Student: A methionine sits in a loop at the centre of this site. What protein is it in?

Tutor: A Fido domain-containing protein from Hyphomicrobiales, here the target of a nanobody. Every interface and binding effect we discuss is computed, not measured.

Student: The target sequence is: MSGWRFLDREIALAIHEHVLAAHGGSVGVISEEALEGALRRPLDLARAAPRCDAARLAAATAAGFIRNHPFMQGKKRVALVALELFLADNGYDLAASDEELFVVMSQFAGREIEEEVLAGWVRDHVVSRAARGDRMRA

The starting nanobody, numbered sequentially rather than by an antibody scheme, is: QWQLVESGGGLVQAGGSLRLSCTASGFTFRIDGIGWYRQTAGNEREWVAFIFDDGITRYADSVKGRFTISRDNAKNTVYLQMNSLKPEDTAVYYCAATTGDDDDELHWGQGTPVTVSS

Co-folded model of the target and the binder:
Amino acid sequence: MSGWRFLDREIALAIHEHVLAAHGGSVGVISEEALEGALRRPLDLARAAPRCDAARLAAATAAGFIRNHPFMQGKKRVALVALELFLADNGYDLAASDEELFVVMSQFAGREIEEEVLAGWVRDHVVSRAARGDRMRA
Amino acid sequence: QWQLVESGGGLVQAGGSLRLSCTASGFTFRIDGIGWYRQTAGNEREWVAFIFDDGITRYADSVKGRFTISRDNAKNTVYLQMNSLKPEDTAVYYCAATTGDDDDELHWGQGTPVTVSS
Repeated sequence: MSGWRFLDREIALAIHEHVLAAHGGSVGVISEEALEGALRRPLDLARAAPRCDAARLAAATAAGFIRNHPFMQGKKRVALVALELFLADNGYDLAASDEELFVVMSQFAGREIEEEVLAGWVRDHVVSRAARGDRMRA
Repeated sequence: QWQLVESGGGLVQAGGSLRLSCTASGFTFRIDGIGWYRQTAGNEREWVAFIFDDGITRYADSVKGRFTISRDNAKNTVYLQMNSLKPEDTAVYYCAATTGDDDDELHWGQGTPVTVSS
């Protein structure tokens, strides 16, 4: 049994609606099969490789939205938000700005880097909340 | 500056075929995806088919198996081959494109009317 919390369809659709409201567009899901595949991608990876880390799974989460094209518009921004949310839901912070993440996501979308390189970038910028030296009481 | 010019629309009997063309010109940035929407009077535009820069294609359920989208990069042209046409395919067909710099924005052509008679 995996201890990871994965994004579901309702959360993915909520992210996409937010992105469309901020940037325009009205077309929702253009392939349910592609969306289902994108959502399964990190889950299937965790099952096949039980020792993979949060960074690898976060990269897989983003990759599904970029490579499967479940949305016509906003897929890079959806992938960015989905990656951040996956990390947050699993007890990690990303020590990088949204602008830095968008640049690397654009490189991935344009095939300048592949998923393994994206995972490496995430790994270099992720911080576990438990590993931080500063903890709030209560 | 940007132009998407559609052609190939017309009148056709049910069961027939048409091929629509969309030629893109004047773009200074990479087009991330290009495809087709259609609109009937009094309704919002509905997407039909789309081809992305990596060659992946997507189709609305109502046209899967009947329509095929393809691209000729040398001519900056996208084609929509429409087979087994039905009266419900009657609409104005619009070419639409999104760019890599502005992937949340669609850019539209002027439209080409298609009428499918029963």

How do they meet?

Tutor: That methionine, target M72, lies against the binder's Y37, W47 and F50. CDR2 covers target I30 and H69, CDR3 runs along target Q73 and G74, and CDR1's D32 pairs with target K75.

Student: CDR2's R58 rests on target I30 and S31 and hydrogen-bonds to the backbone of N68 and H69. Would R58Q be a gain or a loss?

Tutor: A predicted loss. Glutamine keeps those bonds, but both it and binder F52 leave target I30, so lost hydrophobic contact may be responsible.

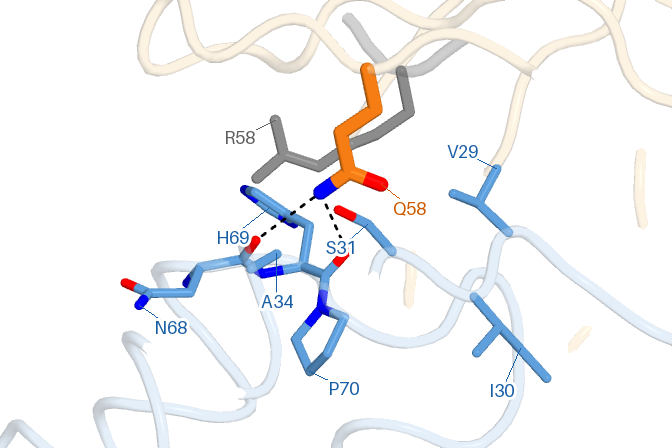
R58Q near target I30, S31 and H69, with the old side chain gray, the new orange and target residues blue. Only one of the repeated predictions is pictured each time, with dashes for its possible hydrogen bonds; the text counts only contacts that most of the models share.

Student: Binder F52 touches target I30 and H69, binder D54 bonds to that histidine, and CDR3's D104 and L106 meet target Q73. Is binding impaired by F52H, D54T, D104L and L106S together?

Tutor: Yes, severely in the prediction. No reliable bound arrangement emerges, so no single change can be blamed.

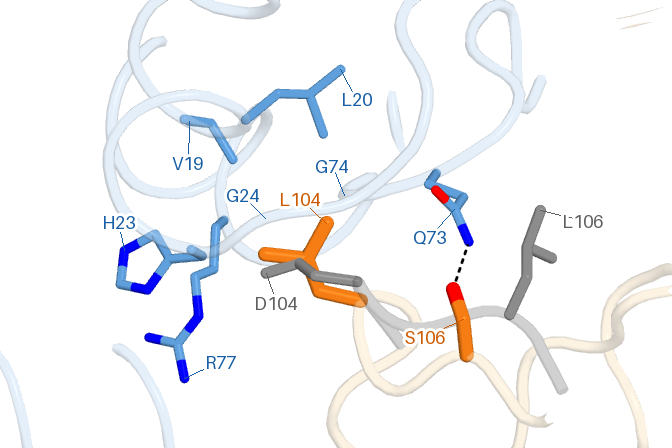
D104L and L106S near target H23, Q73 and R77.

Student: CDR3's G100 bonds through its backbone to target K76. Does G100Q bind less or more avidly?

Tutor: More avidly, as modelled, making it the reference, our best so far. That bond persists, and binder D103 gains backbone partners in target G74 and K75. Replacing flexible glycine may settle the loop.

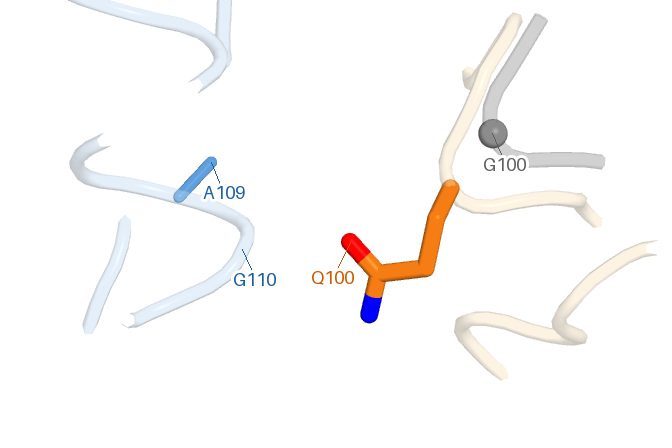
G100Q near target A109 and G110.

Student: CDR2's I56 leans on target H69. Is I56R a gain or a loss?

Tutor: A large predicted loss, with no dependable placement. A long, charged side chain may fit poorly there.

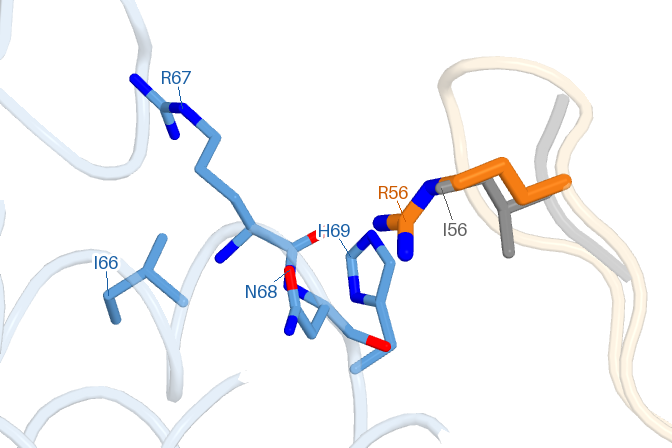
I56R, laid onto the earlier design's pose, near target R67, N68 and H69.

Student: Binder D104 now touches target H23 and pairs with R77. Binder Y59 and D101 only graze target I30 and K76, respectively. Do R58Q, Y59S, D101F and D104Y impair binding?

Tutor: Yes, predicted binding falls. Tyrosine still touches target H23 and R77 but cannot form the salt bridge, and binder D32 loses its own. Either could matter, as could R58Q, already unfavorable alone.

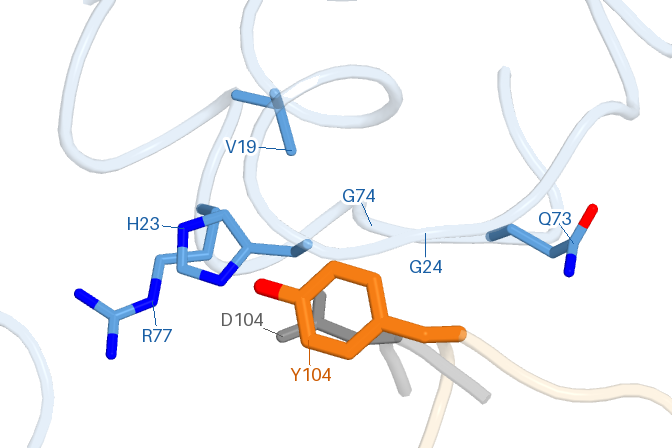
D104Y near target H23, G74 and R77.

Student: CDR3's D103 bonds to the target backbone from G74 to K76. How avidly does a mutant with F52L, R58G, D103E and L106I bind?

Tutor: Far less avidly, by prediction, and its placement is uncertain. Four contact residues change together, obscuring the cause.

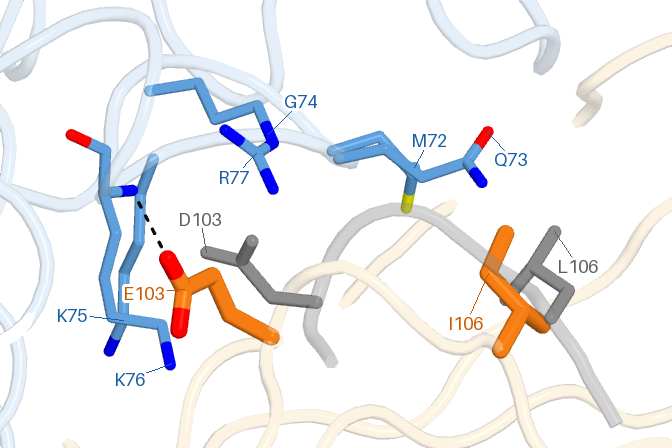
D103E and L106I near target M72 through R77.

Student: CDR3's E105 only brushes target Q73. Would E105T help or hurt?

Tutor: It is predicted to help, and joins the reference. Threonine hardly touches the target either, but binder F52 and L106 now reach target M72, suggesting an indirect benefit.

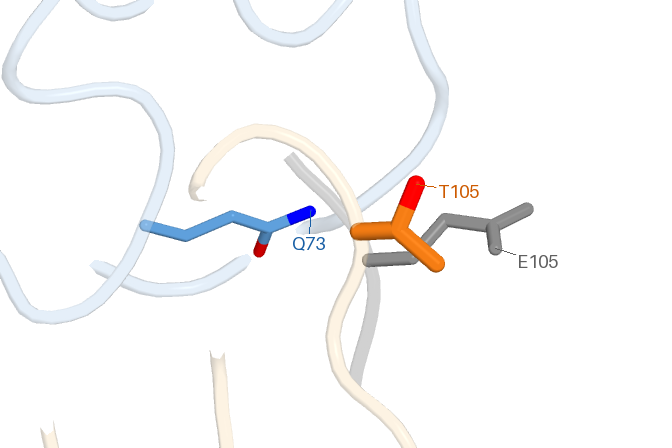
E105T near target Q73.

Student: CDR1's I34 grazes target M72. Is binding impaired by I34M?

Tutor: Yes, in the prediction. The new methionine makes no lasting target contact, and the contacts don't explain the drop.

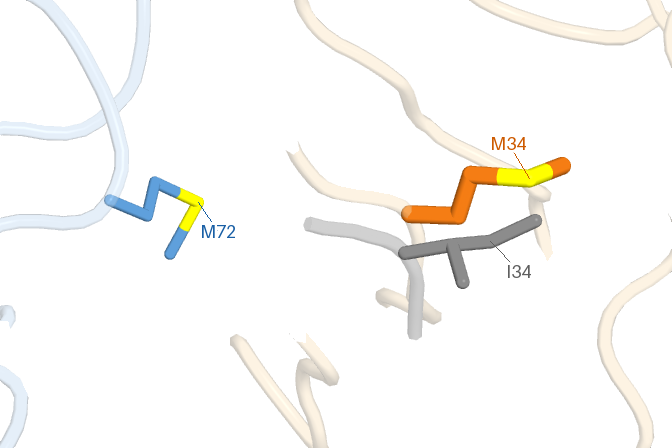
I34M near target M72.

Student: Binder L106 lies against target M72 and Q73. Does L106N bind less or more avidly?

Tutor: Far less avidly, as computed. Asparagine leaves target M72 and scarcely meets Q73, which also loses its bond to binder D104. A polar amide probably cannot replace leucine's hydrophobic cover.

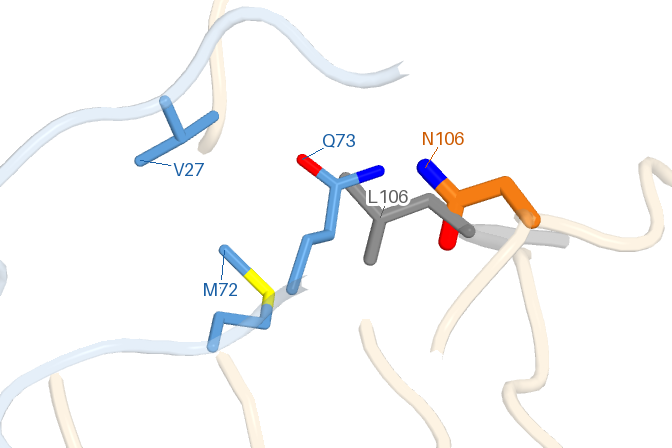
L106N near target V27, M72 and Q73.

Student: Binder F52 contacts target I30, H69 and M72. Is F52Y a gain or a loss?

Tutor: A predicted loss. Tyrosine retains only target H69; perhaps accommodating its hydroxyl displaces the ring.

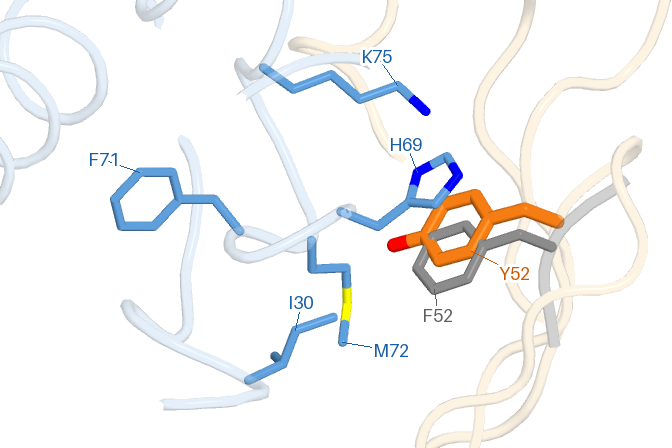
F52Y near target I30, H69 and M72.

Student: Binder G33, like I34, hardly reaches target M72, while binder R58 still holds target I30, S31 and N68. Do G33A, I34H, F52N and R58H impair binding?

Tutor: Not at all; predicted binding is enhanced, and all four enter the reference. Alanine meets target M72, asparagine bonds to target H69, and binder H58 keeps arginine's partners while adding target A34. Binder H34 remains marginal. Framework K64 pairs with target E33, although binder D54 and I56 release target H69. The credit cannot be divided.

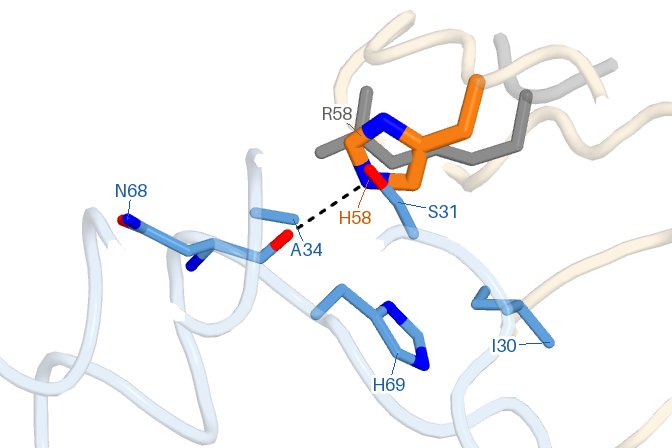
R58H near target I30, S31, A34 and N68.

Student: Binder A33 and T98 both touch target M72. With A33F, H58L, T98V and D104K, is binding less or more avid?

Tutor: Predicted to be far less avid, with no trustworthy pose. Crowding target M72 or placing lysine beside positive target R77 could contribute, but neither is isolated.

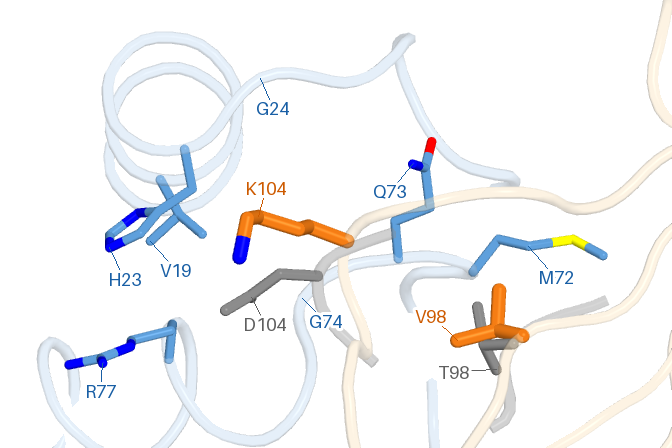
D104K and T98V near target H23, M72 and R77.

Student: Binder D103 nestles against target G74, K75 and K76, bonding to their backbone. Would D103S be a gain or a loss?

Tutor: A computed loss. Only the backbone-to-backbone bond with target G74 survives. Serine probably lacks the reach and charge to engage the neighboring backbone amides.

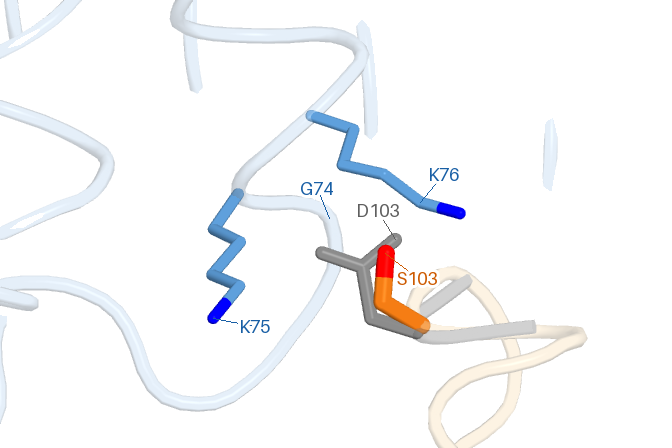
D103S near target G74, K75 and K76.

Student: Binder H58 sits by target I30, while binder T98, D103 and L106 line the methionine's loop. Do H58Y, T98D, D103T and L106I impair binding?

Tutor: Yes, greatly, as modelled. Binder D98 gains a salt bridge to target K75 and isoleucine keeps leucine's contacts, but tyrosine leaves target I30 and N68, and binder T103 has no stable partner. Losing aspartate's backbone bonds plausibly contributes.

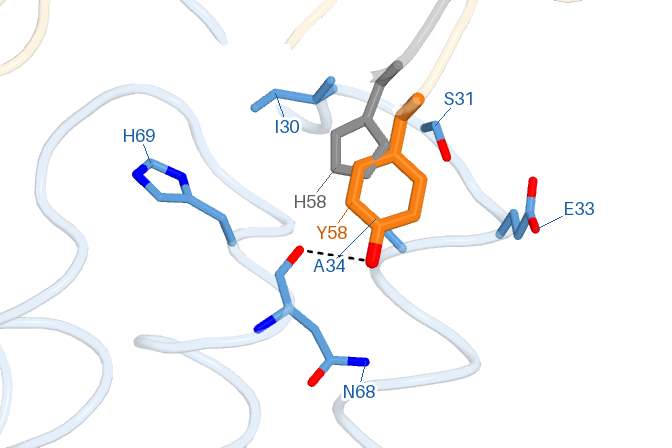
H58Y near target S31, E33 and A34.

Student: Binder H58 touches target I30, S31 and A34 and bonds to N68. Does H58Y alone bind less or more avidly?

Tutor: About equally, by prediction, so the reference keeps histidine. Tyrosine retains all those partners except target I30. The preceding loss therefore probably involves the other changes.

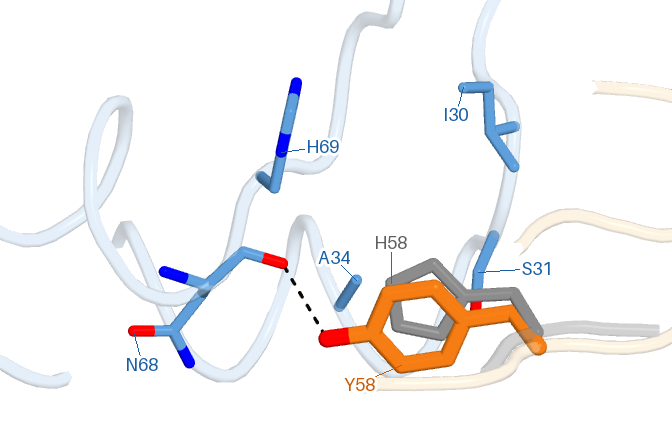
H58Y near target I30, S31, A34 and N68.

Student: CDR1's R30 has no consistent target contact, while binder T98, D103 and D104 engage the target from M72 to R77. Are R30L, T98S, D103E and D104I a gain or a loss?

Tutor: A predicted loss. Glutamate preserves the backbone bonds, but serine nearly leaves target M72, and isoleucine touches target L20 while giving up the R77 salt bridge. Those lost contacts may explain it.

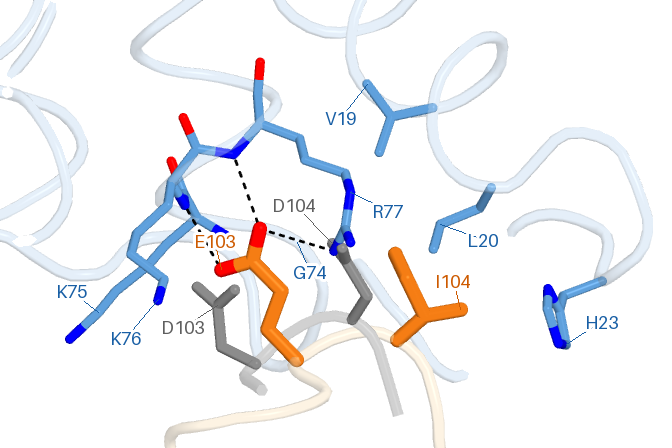
D103E and D104I near target L20, H23, K75 and R77.

Student: Which design comes out best overall?

Tutor: The one carrying G33A, I34H, F52N, R58H, G100Q and E105T, with a confidently modelled interface and far better predicted binding than the start: QWQLVESGGGLVQAGGSLRLSCTASGFTFRIDAHGWYRQTAGNEREWVAFINDDGITHYADSVKGRFTISRDNAKNTVYLQMNSLKPEDTAVYYCAATTQDDDDTLHWGQGTPVTVSS

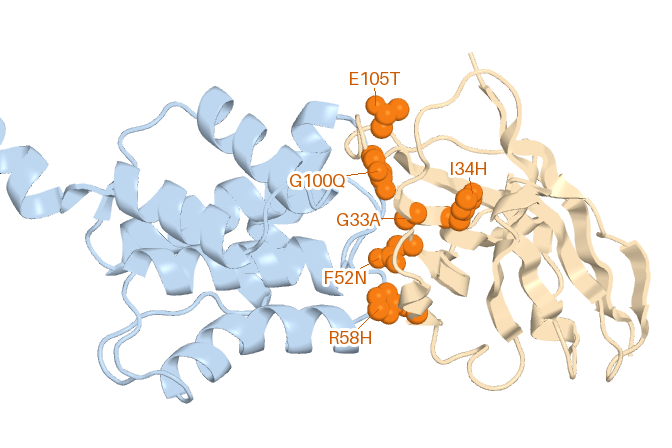
The final complex, with the target pale blue, the binder pale orange and side chains that differ from the start as orange spheres.

Student: What does this target want from a binder?

Tutor: The predictions favor nonpolar cover around target M72, supplied by binder A33, F50, T98 and especially L106. They favor a carboxylate at binder 103 against the backbone of target K75 and K76. The best design also matches charges: binder D32, D54, D104 and K64 face target K75, R111, R77 and E33, respectively.

At binder 58, histidine or tyrosine can rest on target S31 and A34 while bonding to N68, and binder W47 and F50 cover target I30. Binder Q100 and T105 seem to help indirectly, through other residues' contacts.

The predictions disfavor asparagine at binder 106, arginine at 56, serine at 103, glutamine at 58, methionine at 34 and tyrosine at 52. Position 52 need not stay aromatic, though: alongside its companion changes, asparagine there hydrogen-bonds to target H69.